# Reshaping a minibinder for an MXAN-0049 domain protein

A surface made mostly of loops, with aromatic rings set among acidic side chains, poses a chemical problem: a binder has to cover the nonpolar groups without burying unpaired charges. The site considered here, on an immunity MXAN-0049 protein domain-containing protein from Enterobacteriaceae, is such a surface.

Target sequence: MTLDSCKFFVINFKPGGEGFPHYIDKEYTPELPTFNIHTALPELTVFCDHYTLRTTVDNLAGDYYPLDDLASDEMLSLCSALSVDYFNVPLSIELSDGREVSKHYNLFYLKKYLSIIDKDKSEYEIDDFITDDETVYCSKINRFIIKENLCDHLFFCTDIGKPVCSSDFKERFTKQGLVGIDFMAIDNNYKYDEWDN

Starting minibinder, 89 residues: MSREAKKEAKGGVLDMMQRPVEEVEFMRDKNEEKIVDAAKEDADGVIDFLEFMKDHLEEAKEAKPSKEEKVDALKEILDDAIEEVKKLQ

Predicted complex (target, then binder):
């Protein structure tokens, strides 16, 4: 009970082994719209209804590649079951050597951007370049206390520029055998430094 | 400086900071493009921000010598981005 008391987790990509490359080179046909995920999604009508992704990697086996904006159909199904606010576009994948992917992949973007740090109870430093009255972005967090009454299961956490999920999301992801990410508890031991990534 | 231009430039730097050094060089052109696009509304503000980030990177190199290769790669990309942003002026 006490070991599972943490409500929220930072999602990190988990590289290593076949299908979990450190880097995925990507060439899209047609070309993706230009935008910056850390600021906002563009108007969604600028996306085509399908893309082909060419890559020199020899396999993809993960269910979520947060740094590459890729998610499996299984990941999408989990997101839908938990009412996660997301946008997706189906992909055809062309791997090196003509190998077939074992999963169907999508472009995947979280649509919910949230600041969750409790400013009164937390110990942190803000990045003056991005932070405003309504949005906090932290250069460093030494104690990350989360605001009360947060009920979202997966979202883009603007405080740290990373996806954050609920314990329910983590448990379902794991129980369904989905792979490719690590969960880091936002607890008393969690530290963030924008330069230590 | 424009808040949106600052956010766009910062986003490009954050994207590179979240990657291992091996990947940073492969992402150079795309991240430079993001920074240059952000600078179209406020080139001077973006240049000032990028120069500030270079100073911050130098401090990080002194504090974390094990990160020297990544810091040097990021500084070079920021230098190139500054050169491209200056062409908008």
């Amino acid at each position: 009970m006490t070991l599972d008391s943490c409500k929220f987790f930072v999602i990190n990509f988990k590289p290593g082994g076949e299908g979990f490359p450190h880097y995925i080179d990507k060439e899209y046909t047609p070309e993706l719209p230009t935008f910056n995920i850390h600021t906002a999604l563009p108007e969604l009508t600028v996306f085509c209804d399908h893309y082909t992704l060419r890559t020199t990697v020899d396999n993809l086996a993960g269910d979520y590649y947060p740094l590459d904006d890729l998610a499996s159909d299984e990941m999408l199904s989990l997101c839908s079951a938990l009412s996660v606010d997301y946008f997706n576009v189906p992909l055809s994948i062309e791997l090196s050597d003509g190998r077939e992917v074992s999963k169907h992949y999508n472009l995947f973007y979280l649509k919910k951007y949230l600041s969750i740090i409790d400013k009164d109870k937390s110990e942190y430093e803000i990045d003056d370049f991005i932070t405003d009255d309504e949005t906090v972005y932290c250069s460093k967090i030494n104690r990350f206390i989360i605001k009360e009454n947060l009920c979202d299961h997966l979202f883009f956490c603007t405080d740290i520029g990373k996806p954050v999920c609920s314990s329910d999301f983590k448990e379902r992801f794991t129980k369904q055998g989905l792979v490719g990410i690590d969960f880091m508890a936002i607890d008393n031991n969690y530290k963030y430094d924008e330069w230590d990534n | 400086m424009s808040r949106e231009a600052k956010k766009e430039a910062k986003g490009g730097v954050l994207d590179m900071m979240q990657r291992p050094v091996e990947e940073v060089e492969f992402m150079r052109d795309k991240n430079e493009e993001k920074i240059v696009d952000a600078a179209k509304e406020d080139a001077d503000g973006v240049i000032d921000f990028l120069e500030f980030m270079k100073d911050h990177l130098e401090e990080a190199k002194e504090a974390k010598p094990s990160k020297e290769e990544k810091v040097d790669a990021l500084k070079e990309i920021l230098d190139d981005a500054i050169e491209e942003v200056k062409k908008l002026q």

Every structure and every effect on binding below was computed, not measured. Each step mutated the parent, meaning the best design up to that point.

## Step 1: Q18E

Q18E placed a negative charge in binder helix 1. The glutamine's contacts were unknown, since the starting design could not be placed reliably on the target. With Q18E, the binder was predicted to bind better, and it became the parent. E18 only brushed target H38, L67, G161, K162 and N197; attraction to K162 may have helped.

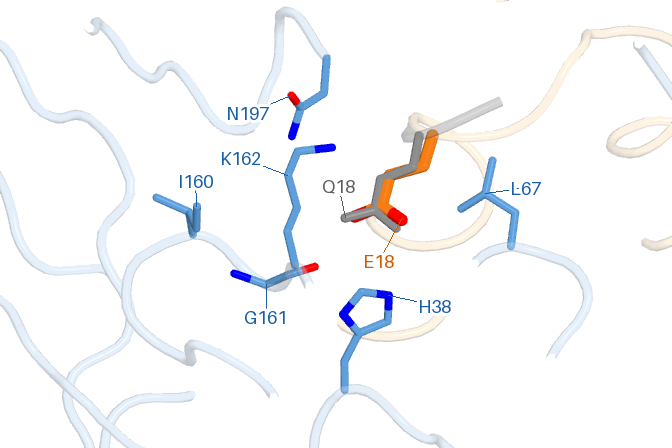
Q18E near target H38, L67, K162 and N197, with the old side chain gray, the new one orange and target residues blue. Here and below, any dashes link polar atoms that lie close in one sampled model; the text follows the consensus of the predictions, so the two can differ.

## Step 2: R3Y/M17H

In helix 1, R3 had hydrogen-bonded to the backbone of target T131, while M17 grazed target W195 and N197. Relative to the parent, R3Y/M17H was predicted to strongly disfavor complex formation and was dropped. No dependable binding geometry emerged. Losing the arginine's hydrogen bond or the methionine's flexible, nonpolar chain could have been responsible.

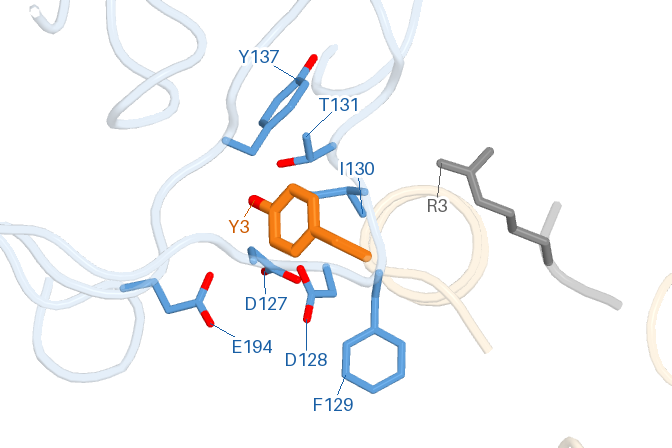
R3Y overlaid on the parent's pose, near target D128, F129 and T131.

## Step 3: M17N/E23Y

M17 lay at the edge of target W195 and N197. E23, in helix 2, rested against target Y23 and formed a salt bridge with K26, though close to the like charge of D68. The M17N/E23Y variant showed far poorer predicted binding and was discarded. It could not be placed reliably, suggesting that any relief of repulsion was outweighed by losing the salt bridge, the methionine or both.

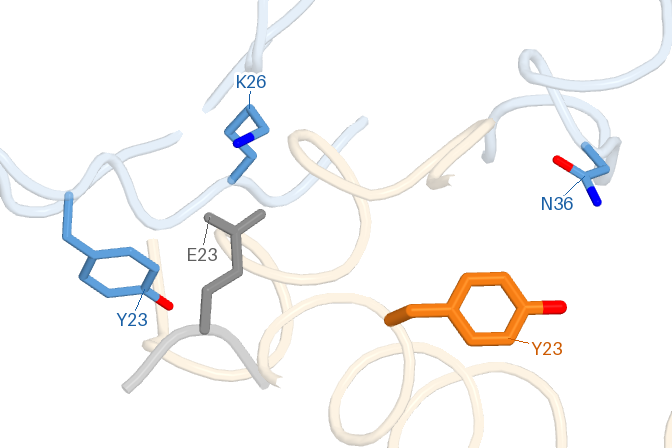
E23Y overlaid on the parent's pose, near target Y23, K26 and N36.

## Step 4: G12N/F26H

G12 in helix 1 and F26 in helix 2 had only skimmed target N36 and Y23, respectively. In predicted binding, the G12N/F26H variant was improved, and it became the parent. N12 remained a glancing contact, but H26 settled against target Y23. Binder K6 gained contact with target F129, while target H38 exchanged binder D15 for packing by L14 and a hydrogen bond from E18. Histidine may suit the tyrosine, and replacing glycine may steady the helix, but this step could not separate the two.

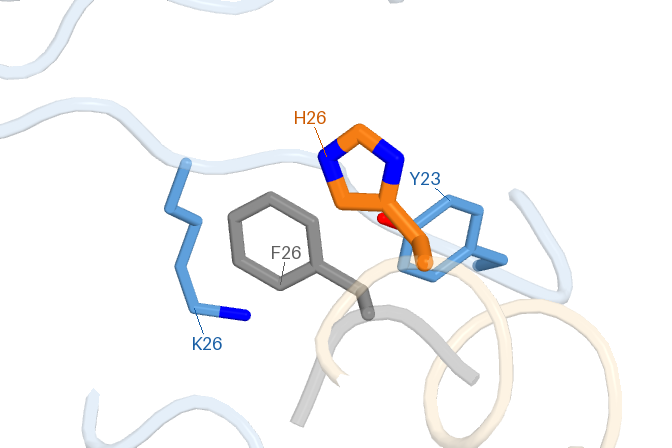
F26H beside target Y23 and K26.

## Step 5: K7E/L14V

In helix 1, K7 lay along target T39 and I130 and paired with D132, while L14 pressed against target H38 and E194. With K7E/L14V, the binder was expected to underperform the parent by a wide margin, and the pair was dropped. No trustworthy pose remained. The reversed charge probably repelled target D132, and valine is both shorter than leucine and less favorable in helices.

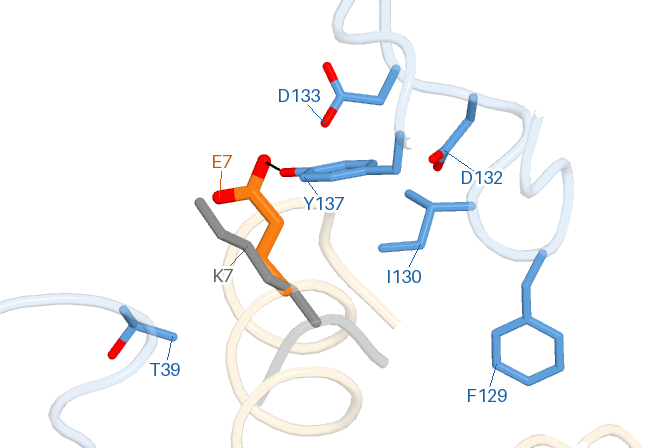
K7E near target T39, I130 and D132.

## Step 6: N12A/A63K

N12 had brushed target N36, and A63 in helix 3 had no lasting target contact. With N12A/A63K, the binder was predicted to bind about as well as the parent, which was retained. A12 still brushed N36 and K63 found no partner, though binder P20 lost contact with target H22. The amide at position 12 appeared dispensable.

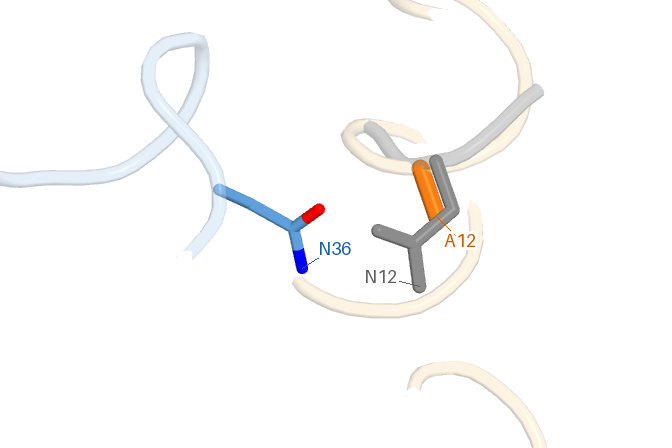
N12A beside target N36.

## Step 7: H26F/L57R

H26 leaned on target Y23, and L57 in helix 3 on target W195. In the model, H26F/L57R seemed to disfavor complex formation and was not kept. F26 scarcely reached Y23, although R57 still lay against W195. Binder K64 gained a salt bridge to target D193, while binder L14 and P20 lost target E194 and H22, respectively. Looser contact with the tyrosine, or a charge beside the tryptophan, might explain the decline.

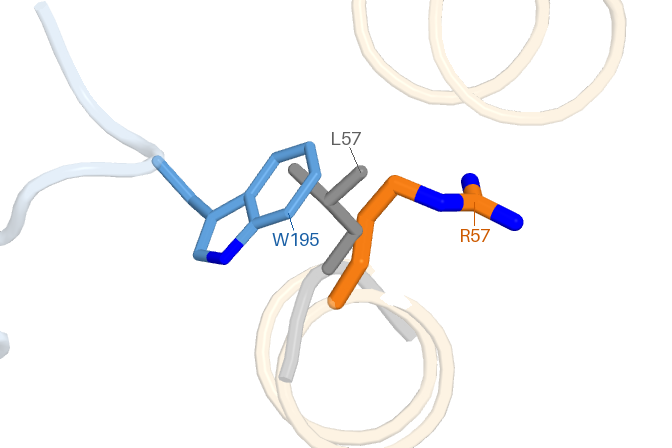
L57R beside target W195, with the parent overlaid on the new pose.

## Step 8: N12L/K30R

N12 made only marginal contact with target N36, and K30 in helix 2 made none consistently. The N12L/K30R variant showed essentially unchanged predicted binding, so the parent stayed. L12 and R30 merely grazed target N36 and T34, respectively, probably too lightly to matter.

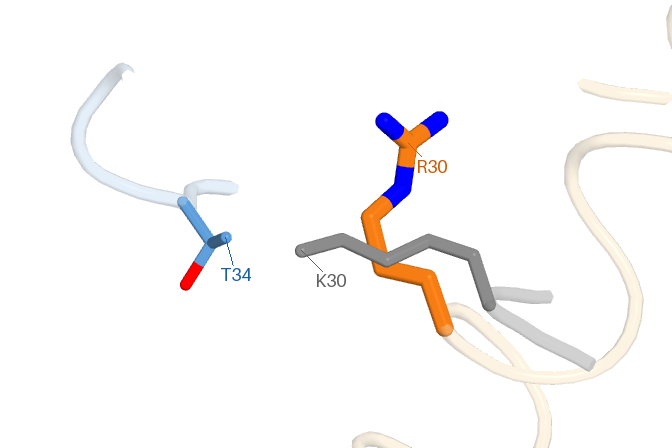
K30R near target T34.

## Step 9: R3K/H56A

R3 now only skimmed target F129 and T131, whereas H56 in helix 3 both packed against and hydrogen-bonded to target W195. Computed binding improved with R3K/H56A, making this variant the parent. K3 hydrogen-bonded to the backbone of target D128 and T131. A56 still touched W195, joined by binder K10, while binder P20 lost target H22. Lysine may fit the loop backbone better, or alanine may leave the tryptophan more room; neither was tested alone.

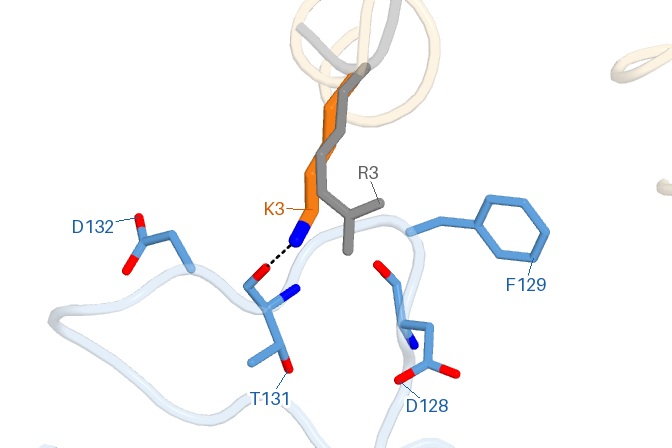
R3K near target D128, F129, T131 and D132.

## Step 10: E33D

E33D shortened a helix 2 side chain that had no persistent target contact. With it, the binder was expected to underperform the parent, so E33 stayed. D33 also lacked a partner, leaving no local explanation. Elsewhere, binder H26, F49 and A56 lost their packing against target Y23, F129 and W195, respectively. New contacts, including a salt bridge from binder E23 to target K26, apparently did not compensate. Aspartate's lower helix propensity may have shifted the interface.

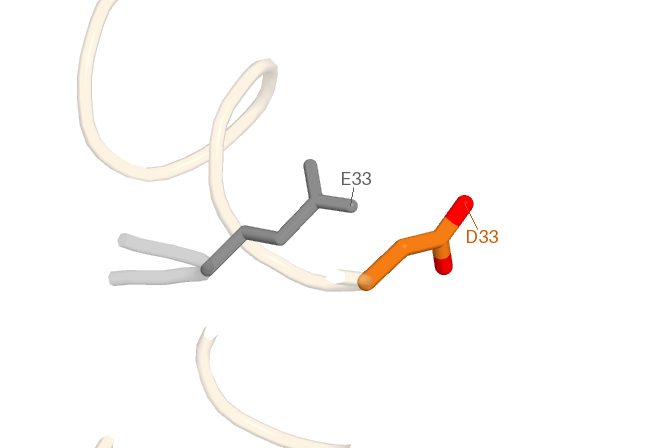
E33D, with the parent overlaid on the new pose and no target residue close enough to draw.

## Step 11: E8D/L14I

In helix 1, the backbone of E8 hydrogen-bonded to target N36, and L14 rested on target E194. With E8D/L14I, the binder was predicted to bind far worse, and both mutations were dropped. Its placement became uncertain. Although charge and nonpolar character were conserved, both replacements favor helices less, which may have disturbed helix 1.

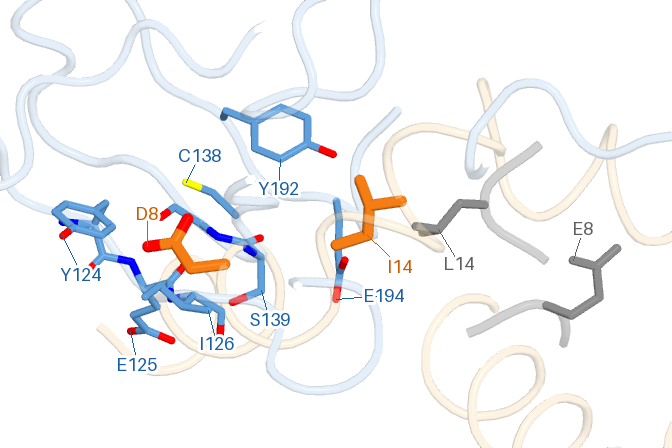
L14I and E8D overlaid on the parent's pose, with target residues including Y124, I126, Y192 and E194.

## Step 12: H26V/K34W

In helix 2, H26 lay against target Y23 and K34 against target T34. H26V/K34W seemed to leave modelled complex formation about the same, and the parent was kept. V26 hardly met Y23, and W34 had no stable contact. However, binder P20 and E22 moved onto that tyrosine and binder L14 reached target W195, perhaps offsetting the losses.

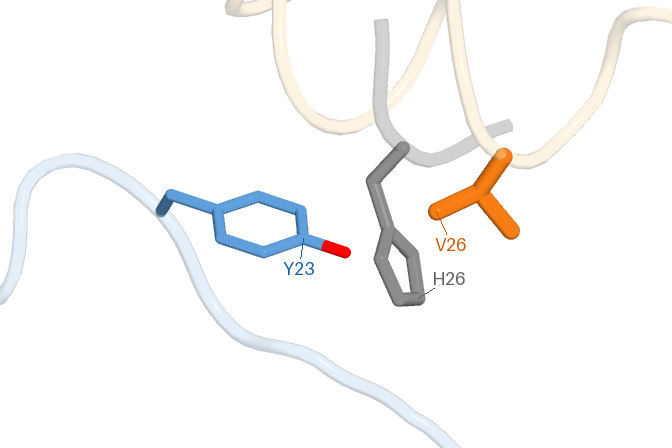
H26V beside target Y23.

## Step 13: E8N

E8N removed the charge from the residue whose backbone bonded to target N36. The variant showed poorer predicted binding and was set aside. N8 only brushed target N36 and T39. Binder F49 lost target F129, and target W195 traded binder A56 and L57 for L14 and A60. Like aspartate, asparagine may support this helix less well than glutamate.

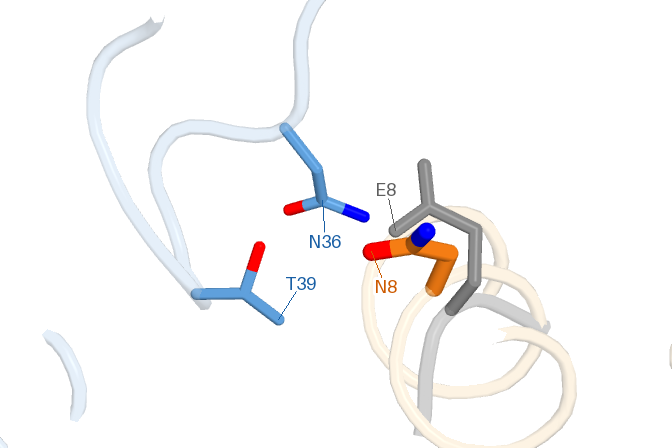
E8N near target N36 and T39.

## Step 14: K7T

K7T replaced the lysine that spanned target T39 and I130 and paired with D132. Predicted binding was severely impaired, so K7 stayed. T7 kept only T39, and gains by binder L14 and P20 did not rescue it. This single mutation suggested that lysine's reach, charge or both mattered, consistent with step 5.

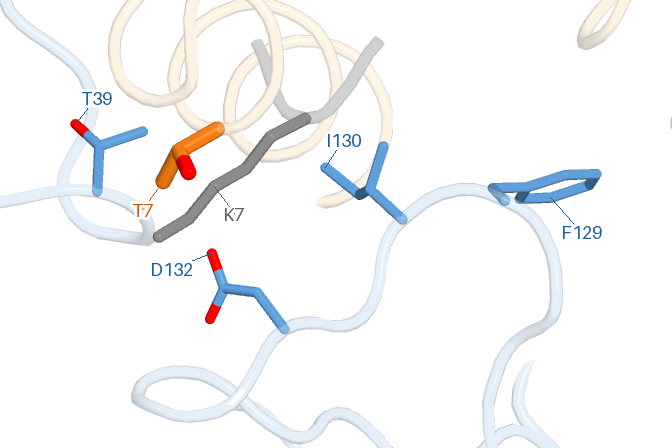
K7T near target T39, F129, I130 and D132.

## Step 15: M27Q/A43P

Neither M27 in helix 2 nor A43 in helix 3 had steadily touched the target. With M27Q/A43P, the binder was expected to outbind the parent, and replaced it. Neither new residue made a lasting contact, so any effect was presumably indirect. Binder L14 gained packing against target I130, Y137 and W195. Binder E18 and K67 lost hydrogen bonds to target H38 and N197, respectively, and binder H26 no longer packed against target Y23, though it hydrogen-bonded to it.

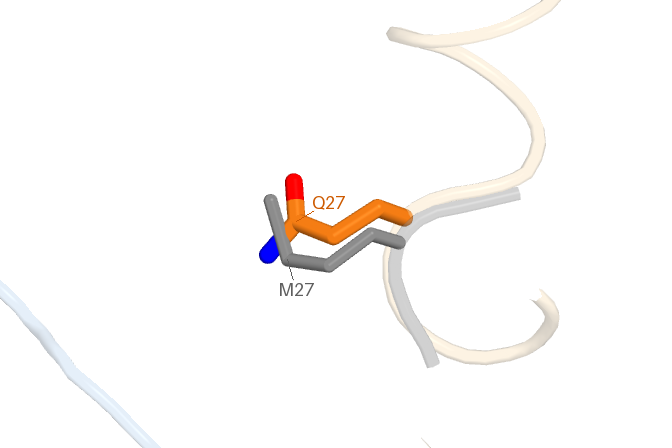
M27Q, with no target residue close enough to draw.

## The resulting design

The best design, R3K/G12N/Q18E/F26H/M27Q/A43P/H56A, had a confidently modelled interface and was predicted to bind far better than the start.

Final sequence: MSKEAKKEAKGNVLDMMERPVEEVEHQRDKNEEKIVDAAKEDPDGVIDFLEFMKDALEEAKEAKPSKEEKVDALKEILDDAIEEVKKLQ

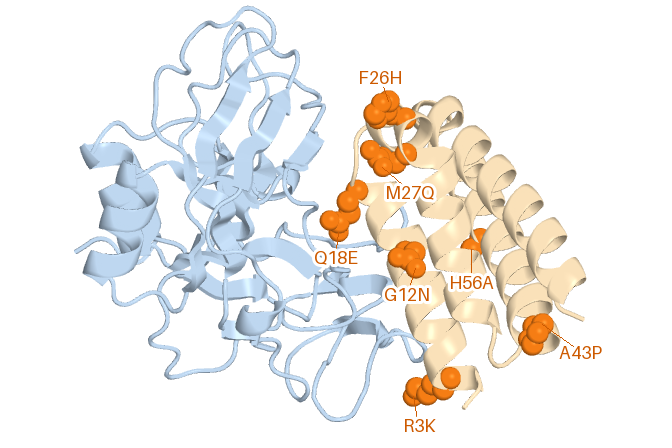
The final complex, with the target pale blue, the binder pale orange and side chains that differ from the start as orange spheres.

## What this target wants

The predictions favored a helix 1 that combines long cationic side chains with nonpolar ones. Binder K7 and K10 covered target F129 and I130 while pairing with target acids, K7 with D132 and K10 with D127 and E194. Nonpolar binder V13, L14, M17, A56 and L57 surrounded target W195, and binder K6 and F49 met target F129. Binder E22, E23 and H26 engaged target Y23, while binder K64 and K67 paired with target D196.

Binder position 12 tolerated asparagine, alanine or leucine. The predictions disfavored replacing K7 with threonine or shortening E8 or E33. Changes to L14, M17, E23 and L57 also fared poorly, though only in pairs, so their individual costs remain uncertain.